# Reshaping a minibinder's interface with glutaredoxin

The surface of glutaredoxin covered by this 87-residue minibinder ran from the active-site loop along the following helix and across to a second helical stretch. Small side chains lay in the middle, with tyrosines and basic residues around them.

Target sequence: MPAAIEIFTRPGCGYCSAAKSLLNRKKAAFTEYDVAVDPGFRVKMDERAGPGATYPQIFIGDLHVGGCDDLYALDREGKLDALLADEKAAS

Starting binder: SNEYFDVDMQKDKKGNLIVSVILEKDDRVTVVPLVFPPSASVKEVKKAVRKAAREWRKKNPMSEKAYKRQLRRLMKDVEKLAKKLLQ

Predicted structure:
Amino acid sequence: MPAAIEIFTRPGCGYCSAAKSLLNRKKAAFTEYDVAVDPGFRVKMDERAGPGATYPQIFIGDLHVGGCDDLYALDREGKLDALLADEKAAS
Amino acid sequence: SNEYFDVDMQKDKKGNLIVSVILEKDDRVTVVPLVFPPSASVKEVKKAVRKAAREWRKKNPMSEKAYKRQLRRLMKDVEKLAKKLLQ
Repeated sequence: MPAAIEIFTRPGCGYCSAAKSLLNRKKAAFTEYDVAVDPGFRVKMDERAGPGATYPQIFIGDLHVGGCDDLYALDREGKLDALLADEKAAS
Repeated sequence: SNEYFDVDMQKDKKGNLIVSVILEKDDRVTVVPLVFPPSASVKEVKKAVRKAAREWRKKNPMSEKAYKRQLRRLMKDVEKLAKKLLQ
């Protein structure tokens, strides 16, 4: 199984950095799939998020969160902490 | 108040330093991208990041106390990361 929190990124992606900054501030461990490390991660991203998806793409468990704006919106709406707690509790 | 500054740095394959300055206030995040050649100094990187934060603050007012606290933390991180990546 992939890690509970997953983020697809690319080099030079400022909103990828912002998304990671939020997750780090929440002390949420995540697996980063940087396409510069393995171009195959682009293929996996397309399969999970749909072709033409932009960076970043974030998954919490089976939930496709979307991009950086979507992650920040969950936090603003008070929903992110609960989603992250479920993943931490689900060892 | 919900002010938070952060920074990310990466080297690309050509050795350029890719810096993302992350400037957050309340429910808004701004990312300021900066790119430096491999020959850049730590001082040049620090100066540019400080300028980006100063320019952002003009449009995103925050207390002087909060600004100084966040800027000090940001600049410590910038110096540490830039020294590591620029040798």

The binder presented three strands. Its Tyr4, Asp6 and Asp8 on the first, and Ile22 and Glu24 on the second, faced the target helix carrying Ser17, Ala18, Ser21 and Arg25. The third strand and its preceding loop stretched from target Arg76 and Tyr72 to Gly14 and Tyr15.

All structures and outcomes here were computed, and no affinity was measured. Each mutant was made from and compared with the best design so far, called the template.

## Mutant 1: p.Val31Pro and p.Pro33Asp

On the binder's third strand, Val31 rested against target Gly14 and Tyr15, while Pro33 had no consistent partner. The double replacement far outperformed the start in silico and became the template. Pro31 kept the same neighbours, Asp33 hydrogen-bonded to the Gly14 backbone, and binder Asp8 gained a salt bridge to target Lys20. A carboxylate suits the exposed amides at the start of a helix, which may have helped, but neither replacement was tested alone.

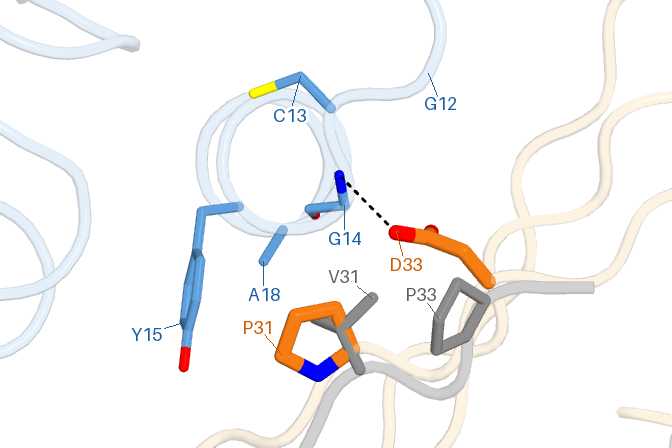
Replacements p.Val31Pro and p.Pro33Asp beside target Gly14 and Tyr15, with old side chains gray, new ones orange and target residues blue. Only one of the repeated predictions is pictured each time, with dashes for its possible hydrogen bonds; some don't hold up in repeat predictions, and the text doesn't count them.

## Mutant 2: p.Asp8Gln

Binder Asp8, on the first strand, lay against target Ser17, hydrogen-bonded to it and paired with Lys20. Glutamine was predicted to weaken binding and was dropped. It still touched Ser17 and bonded to its backbone, but the salt bridge disappeared. Losing a negative charge near the lysine was the likely cost.

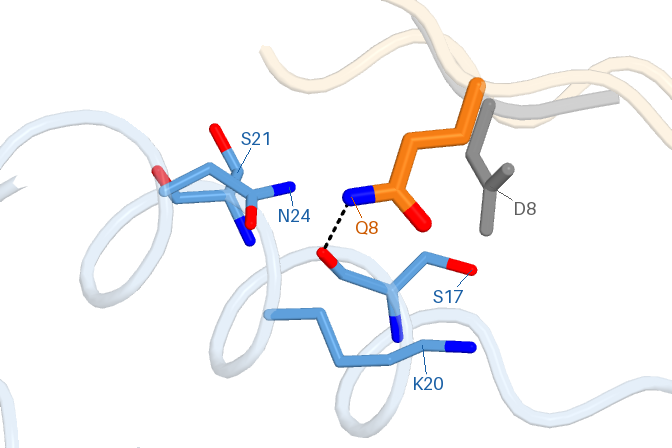
The p.Asp8Gln replacement near target Ser17 and Lys20.

## Mutant 3: p.Asp27Gly

In the loop between the binder's second and third strands, Asp27 formed a salt bridge with target Arg76. The glycine mutant was a better predicted binder and became the template. The Gly27 backbone hydrogen-bonded to Arg76, binder Arg28 settled against that arginine despite their like charges, and binder Val29 reached target Ala18. The binder lost its Asp8 bridge to Lys20 and its Glu24 hydrogen bond to Tyr72. Glycine's flexibility perhaps let the loop fit well enough to outweigh those losses.

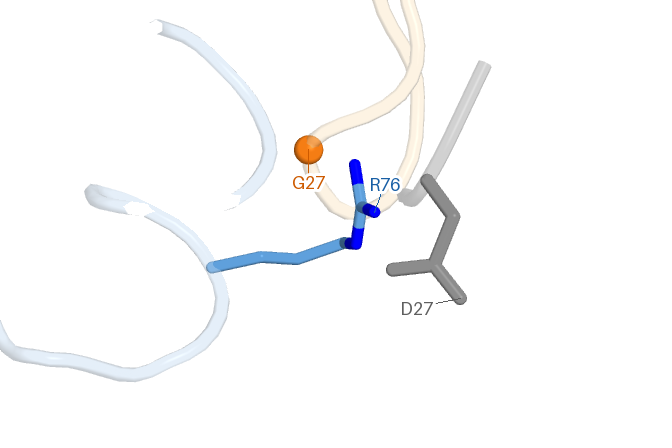
The p.Asp27Gly replacement beside target Arg76.

## Mutant 4: p.Glu24Lys and p.Val29Arg

Binder Glu24 paired with target Arg25 and leaned on Tyr72, while binder Val29 touched Ala18 and Tyr72. The modelled interaction got much weaker, so the template stayed. The mutant could not be placed reliably on the target. Two new positive side chains near Arg25 plausibly caused repulsion, though their separate effects were unknown.

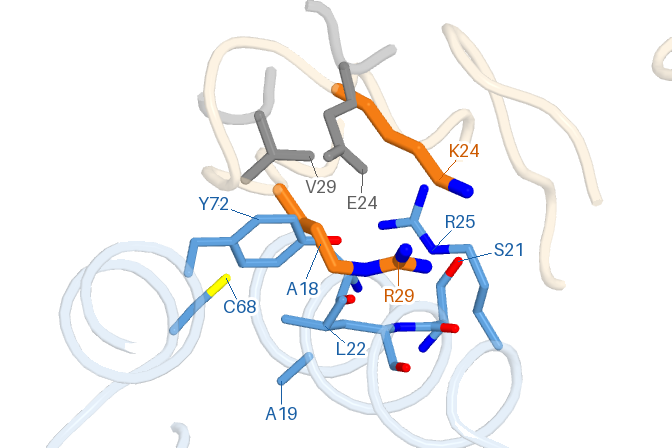
Replacements p.Glu24Lys and p.Val29Arg, laid onto the template's pose, near target Ala18, Arg25 and Tyr72.

## Mutant 5: p.Pro31Trp

Binder Pro31 sat against target Gly14 and Tyr15. Tryptophan underperformed badly in silico and was discarded. It reached Ala18 as well, and the binder gained contacts with target Lys20, Ser21 and Asn24. However, binder Glu24 left Tyr72, and Gly27 lost its bond to Arg76. The bulky ring may have shifted the sheet away from those target residues.

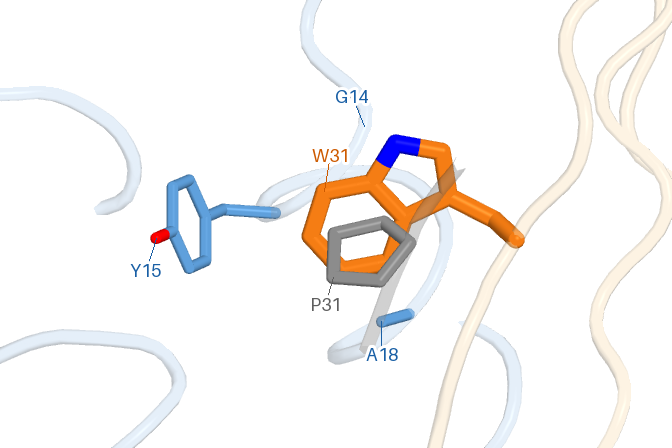
The p.Pro31Trp replacement with target Gly14, Tyr15 and Ala18.

## Mutant 6: p.Tyr4His

Tyr4, on the binder's first strand, lay against target Arg25. Histidine left predicted binding essentially unchanged, and the template kept tyrosine. His4 preserved the contact and added a hydrogen bond to Arg25, suggesting that either ring could serve beside this arginine.

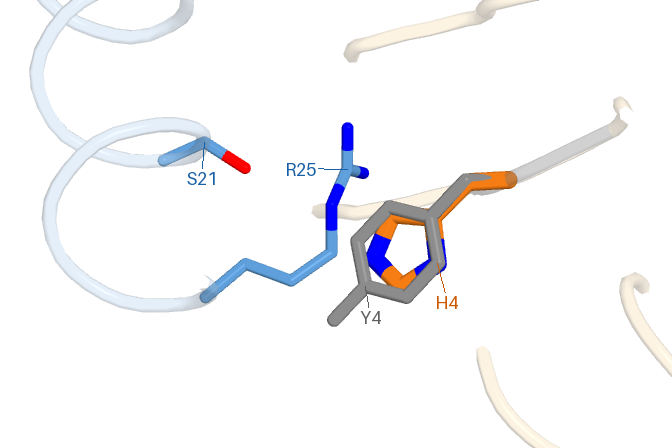
The p.Tyr4His replacement near target Ser21 and Arg25.

## Mutant 7: p.Pro31Ala and p.Asp33Ser

Binder Pro31 covered target Gly14 and Tyr15, and Asp33 bonded to the Gly14 backbone. This pair roughly matched the template in silico and was not adopted. Ala31 kept both neighbours and added a backbone hydrogen bond to Tyr15, whereas Ser33 only grazed Gly12 and Gly14. Binder Glu24 regained its bond to Tyr72, while some packing against target Ser21 and Ala18 was lost. A small residue seemed adequate at position 31, although gains and losses may have cancelled.

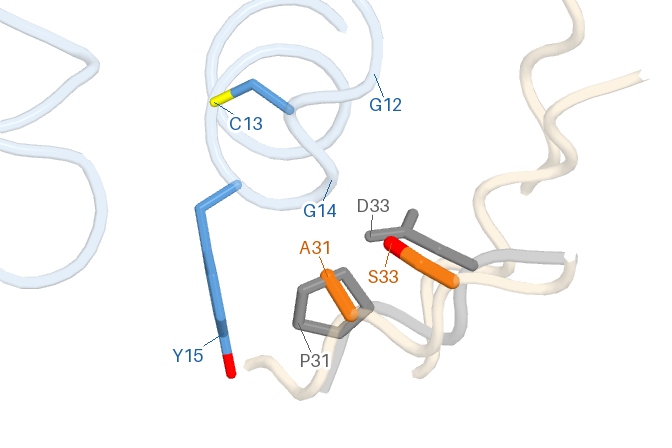
Replacements p.Pro31Ala and p.Asp33Ser along target Gly12 to Tyr15.

## Mutant 8: p.Asp8Asn

In this template, binder Asp8 touched and hydrogen-bonded to target Ser17, without the Lys20 bridge. Asparagine made a poorer predicted binder, so aspartate stayed. Asn8 remained against Ser17 but lost the hydrogen bond. With both neutral amides falling short, negative charge probably mattered near Lys20 even when no direct bridge was modelled.

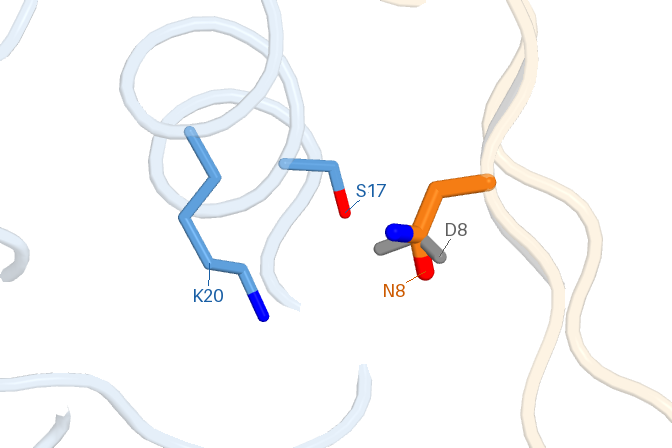
The p.Asp8Asn replacement beside target Ser17 and Lys20.

## Mutant 9: p.Ile22Val

Ile22, on the binder's second strand, covered target Ser17 and Ala18. The modelled interaction was about as strong with valine, and the template stood. Val22 held the same contacts, and binder Asp8 regained its bridge to Lys20. The shorter branched side chain apparently covered this spot adequately.

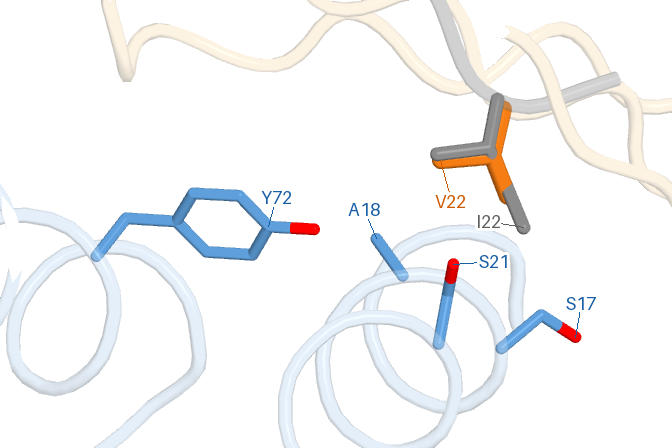
The p.Ile22Val replacement near target Ser17, Ala18 and Ser21.

## Mutant 10: p.Asp6Leu and p.Glu24Asp

Binder Asp6 hydrogen-bonded to target Ser21, while Glu24 engaged target Arg25 and Tyr72. Together the replacements were predicted to weaken binding greatly, and neither was kept. No dependable binding geometry emerged. Leucine could not supply the side-chain hydrogen bond, and aspartate had less reach than glutamate, so either could have contributed.

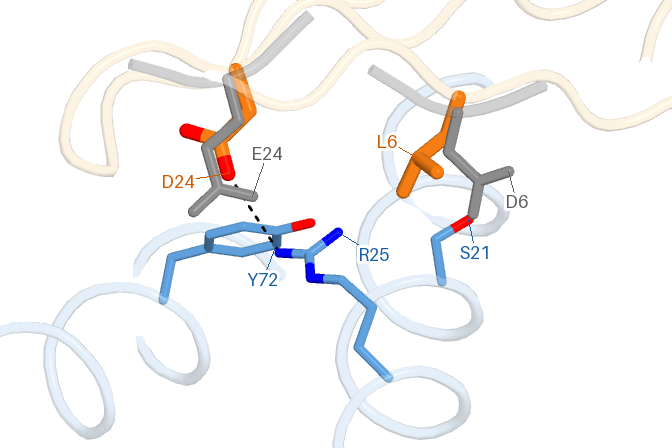
Replacements p.Asp6Leu and p.Glu24Asp with target Ser21, Arg25 and Tyr72.

## Mutant 11: p.Glu24Ile and p.Pro31Met

Binder Glu24 met target Arg25 and Tyr72, and Pro31 met target Gly14 and Tyr15. The mutant was a far poorer predicted binder and was set aside. Its placement was too uncertain for contacts to be read. Lost charge at position 24 and added bulk at 31 were both plausible causes.

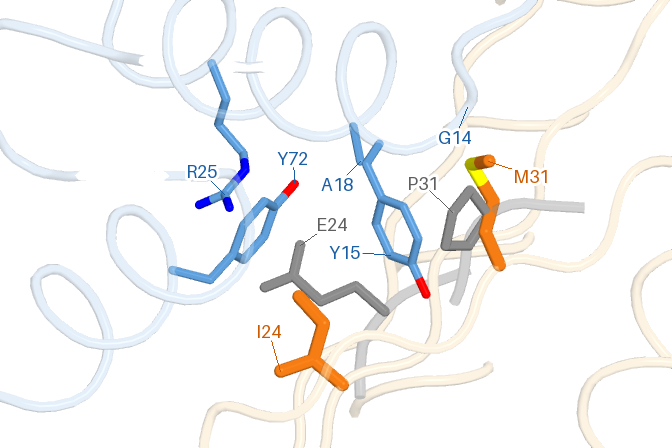
Replacements p.Glu24Ile and p.Pro31Met near target Gly14, Tyr15, Arg25 and Tyr72.

## Mutant 12: p.Val29Pro and p.Val78Ala

Val29, on the binder's third strand, touched target Ala18 and Tyr72, whereas Val78, in its second helix, made no lasting target contact. The modelled interaction got stronger, and both replacements entered the template. Pro29 kept valine's partners, and Ala78 stayed off the interface. The binder's Asp8 bridge to Lys20 and Glu24 hydrogen bond to Tyr72 both returned. Proline may have stiffened the strand in a useful shape, but an indirect effect of Ala78 could not be excluded.

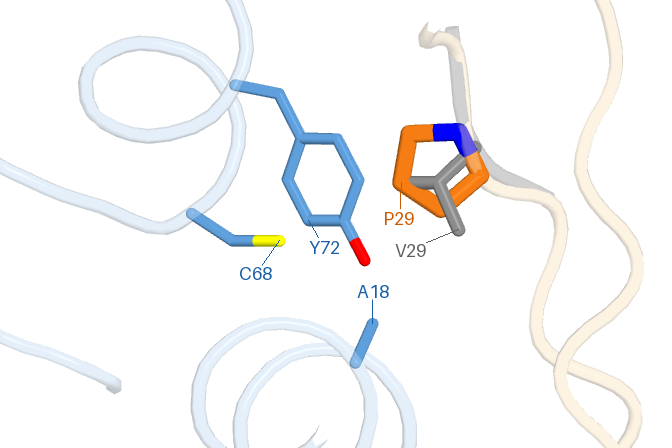
The p.Val29Pro replacement beside target Ala18, Cys68 and Tyr72.

## Mutant 13: p.Ile22Tyr

Binder Ile22 rested on target Ser17 and Ala18, in the middle of the interface. Tyrosine was predicted to weaken binding sharply and was rejected. The complex had no trustworthy arrangement. Since valine had been tolerated, the likeliest explanation was too little room for a large ring against the target helix.

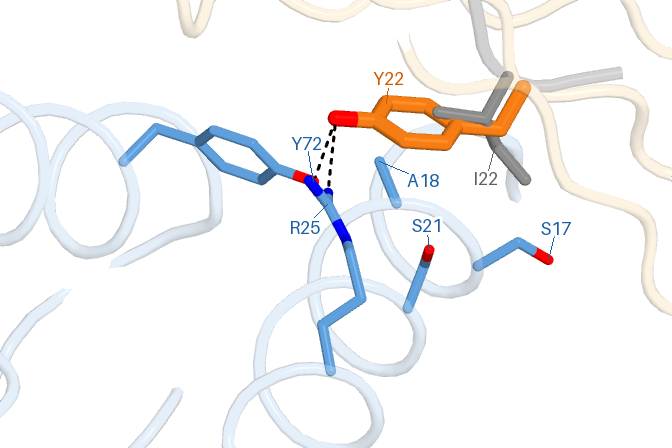
The p.Ile22Tyr replacement among target Ser17, Ala18, Ser21 and Tyr72.

## Mutant 14: p.Ser20Asn and p.Glu24Trp

On the binder's second strand, Ser20 brushed target Cys13, Gly14 and Ser17, while Glu24 bridged to Arg25 and hydrogen-bonded to Tyr72. In silico, the mutant underperformed by a wide margin, leaving the template in place. Its position on the target was unresolved. Exchanging the acid for a bulky indole probably hurt, although asparagine might also have crowded the active-site loop.

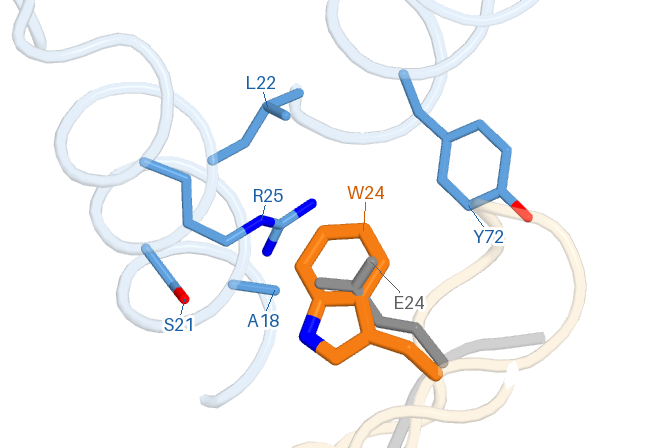
The p.Glu24Trp replacement near target Arg25 and Tyr72.

## Mutant 15: p.Ile22Val

Binder Ile22 still contacted target Ser17 and Ala18 in the template carrying Pro29 and Ala78. Valine again made no appreciable difference to predicted binding and was not retained. It kept both contacts, supporting the idea that isoleucine's extra carbon contributed little.

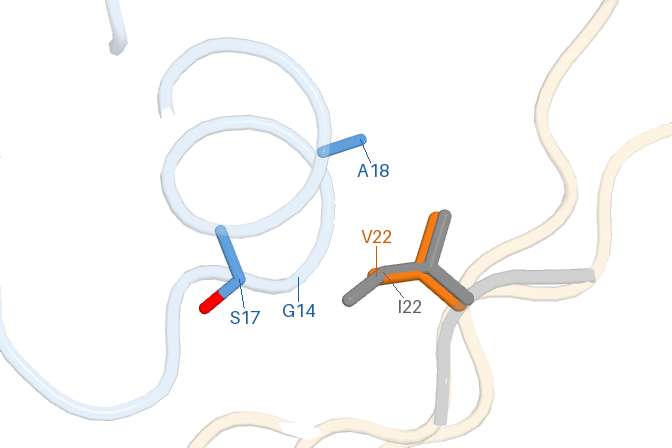
The p.Ile22Val replacement with target Gly14, Ser17 and Ala18.

## Mutant 16: p.Asp33Asn

Binder Asp33 hydrogen-bonded to the backbone of target Gly14. Asparagine performed on a par with it in silico, so the template was unchanged. Asn33 bonded to the target's Gly12 backbone instead, as did binder Gln10. Unlike position 8, this site seemed to accept a neutral polar group as readily as an acid.

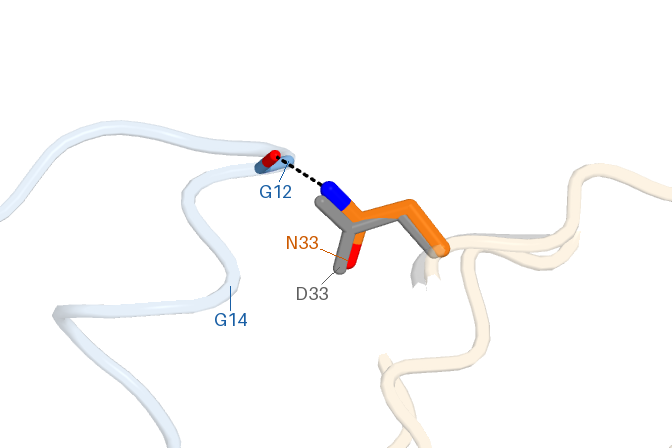
The p.Asp33Asn replacement beside target Gly12 and Gly14.

## Mutant 17: p.Ser20Ala and p.Glu24Asp

Binder Ser20 lightly touched target Cys13, Gly14 and Ser17, and Glu24 held Arg25 and Tyr72. The mutant was a comparable predicted binder and was not carried forward. Ala20 skimmed Gly14 and Ser17, while Asp24 kept the Arg25 salt bridge but lost Tyr72. Charge therefore seemed more important than reach at position 24. This also cast suspicion on p.Asp6Leu in mutant 10, although the template and accompanying replacement differed.

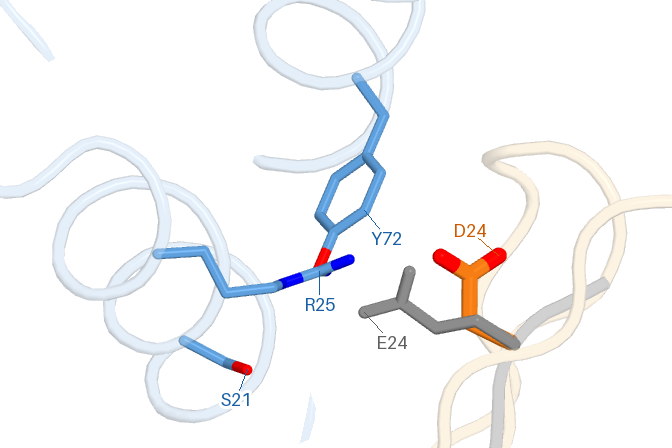
The p.Glu24Asp replacement near target Ser21, Arg25 and Tyr72.

## The best design and what the predictions favored

Mutant 12 was the best overall and a far better predicted binder than the start, with a confidently modelled interface. It carried p.Asp27Gly, p.Val29Pro, p.Val31Pro, p.Pro33Asp and p.Val78Ala.

Final binder: SNEYFDVDMQKDKKGNLIVSVILEKDGRPTPVDLVFPPSASVKEVKKAVRKAAREWRKKNPMSEKAYKRQLRRLMKDAEKLAKKLLQ

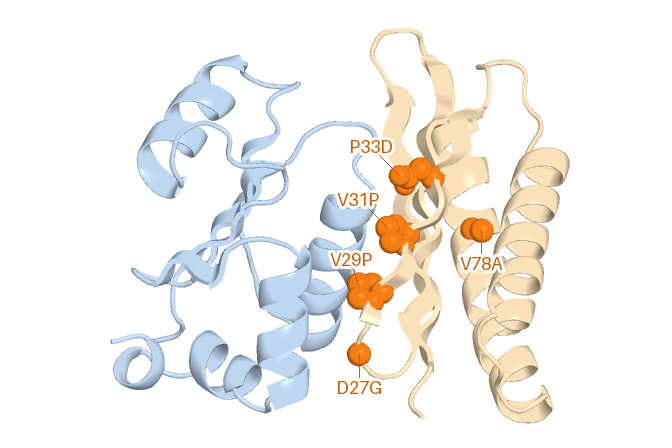
The final complex, with the target pale blue, the binder pale orange and side chains that differ from the start as orange spheres.

The predictions favored acids facing the target's basic residues: aspartate at binder position 8 near Lys20, and glutamate or aspartate at 24 near Arg25. In the centre they favored compact nonpolar side chains, with isoleucine or valine at 22 over target Ser17 and Ala18, and proline or alanine at 31 over Gly14 and Tyr15. Proline at 29 suited target Ala18 and Tyr72, though it was only tested alongside Ala78.

Around the edges, they favored glycine at binder position 27 beside target Arg76, and accepted a small polar residue at 33 and either tyrosine or histidine at 4. Keeping binder Asp6 against Ser21 looked prudent. The clearest things to avoid were large aromatics at 22 or 31 and neutral amides at 8. Every mutant lacking an acid at 24 was also a much poorer predicted binder, although each carried a second replacement.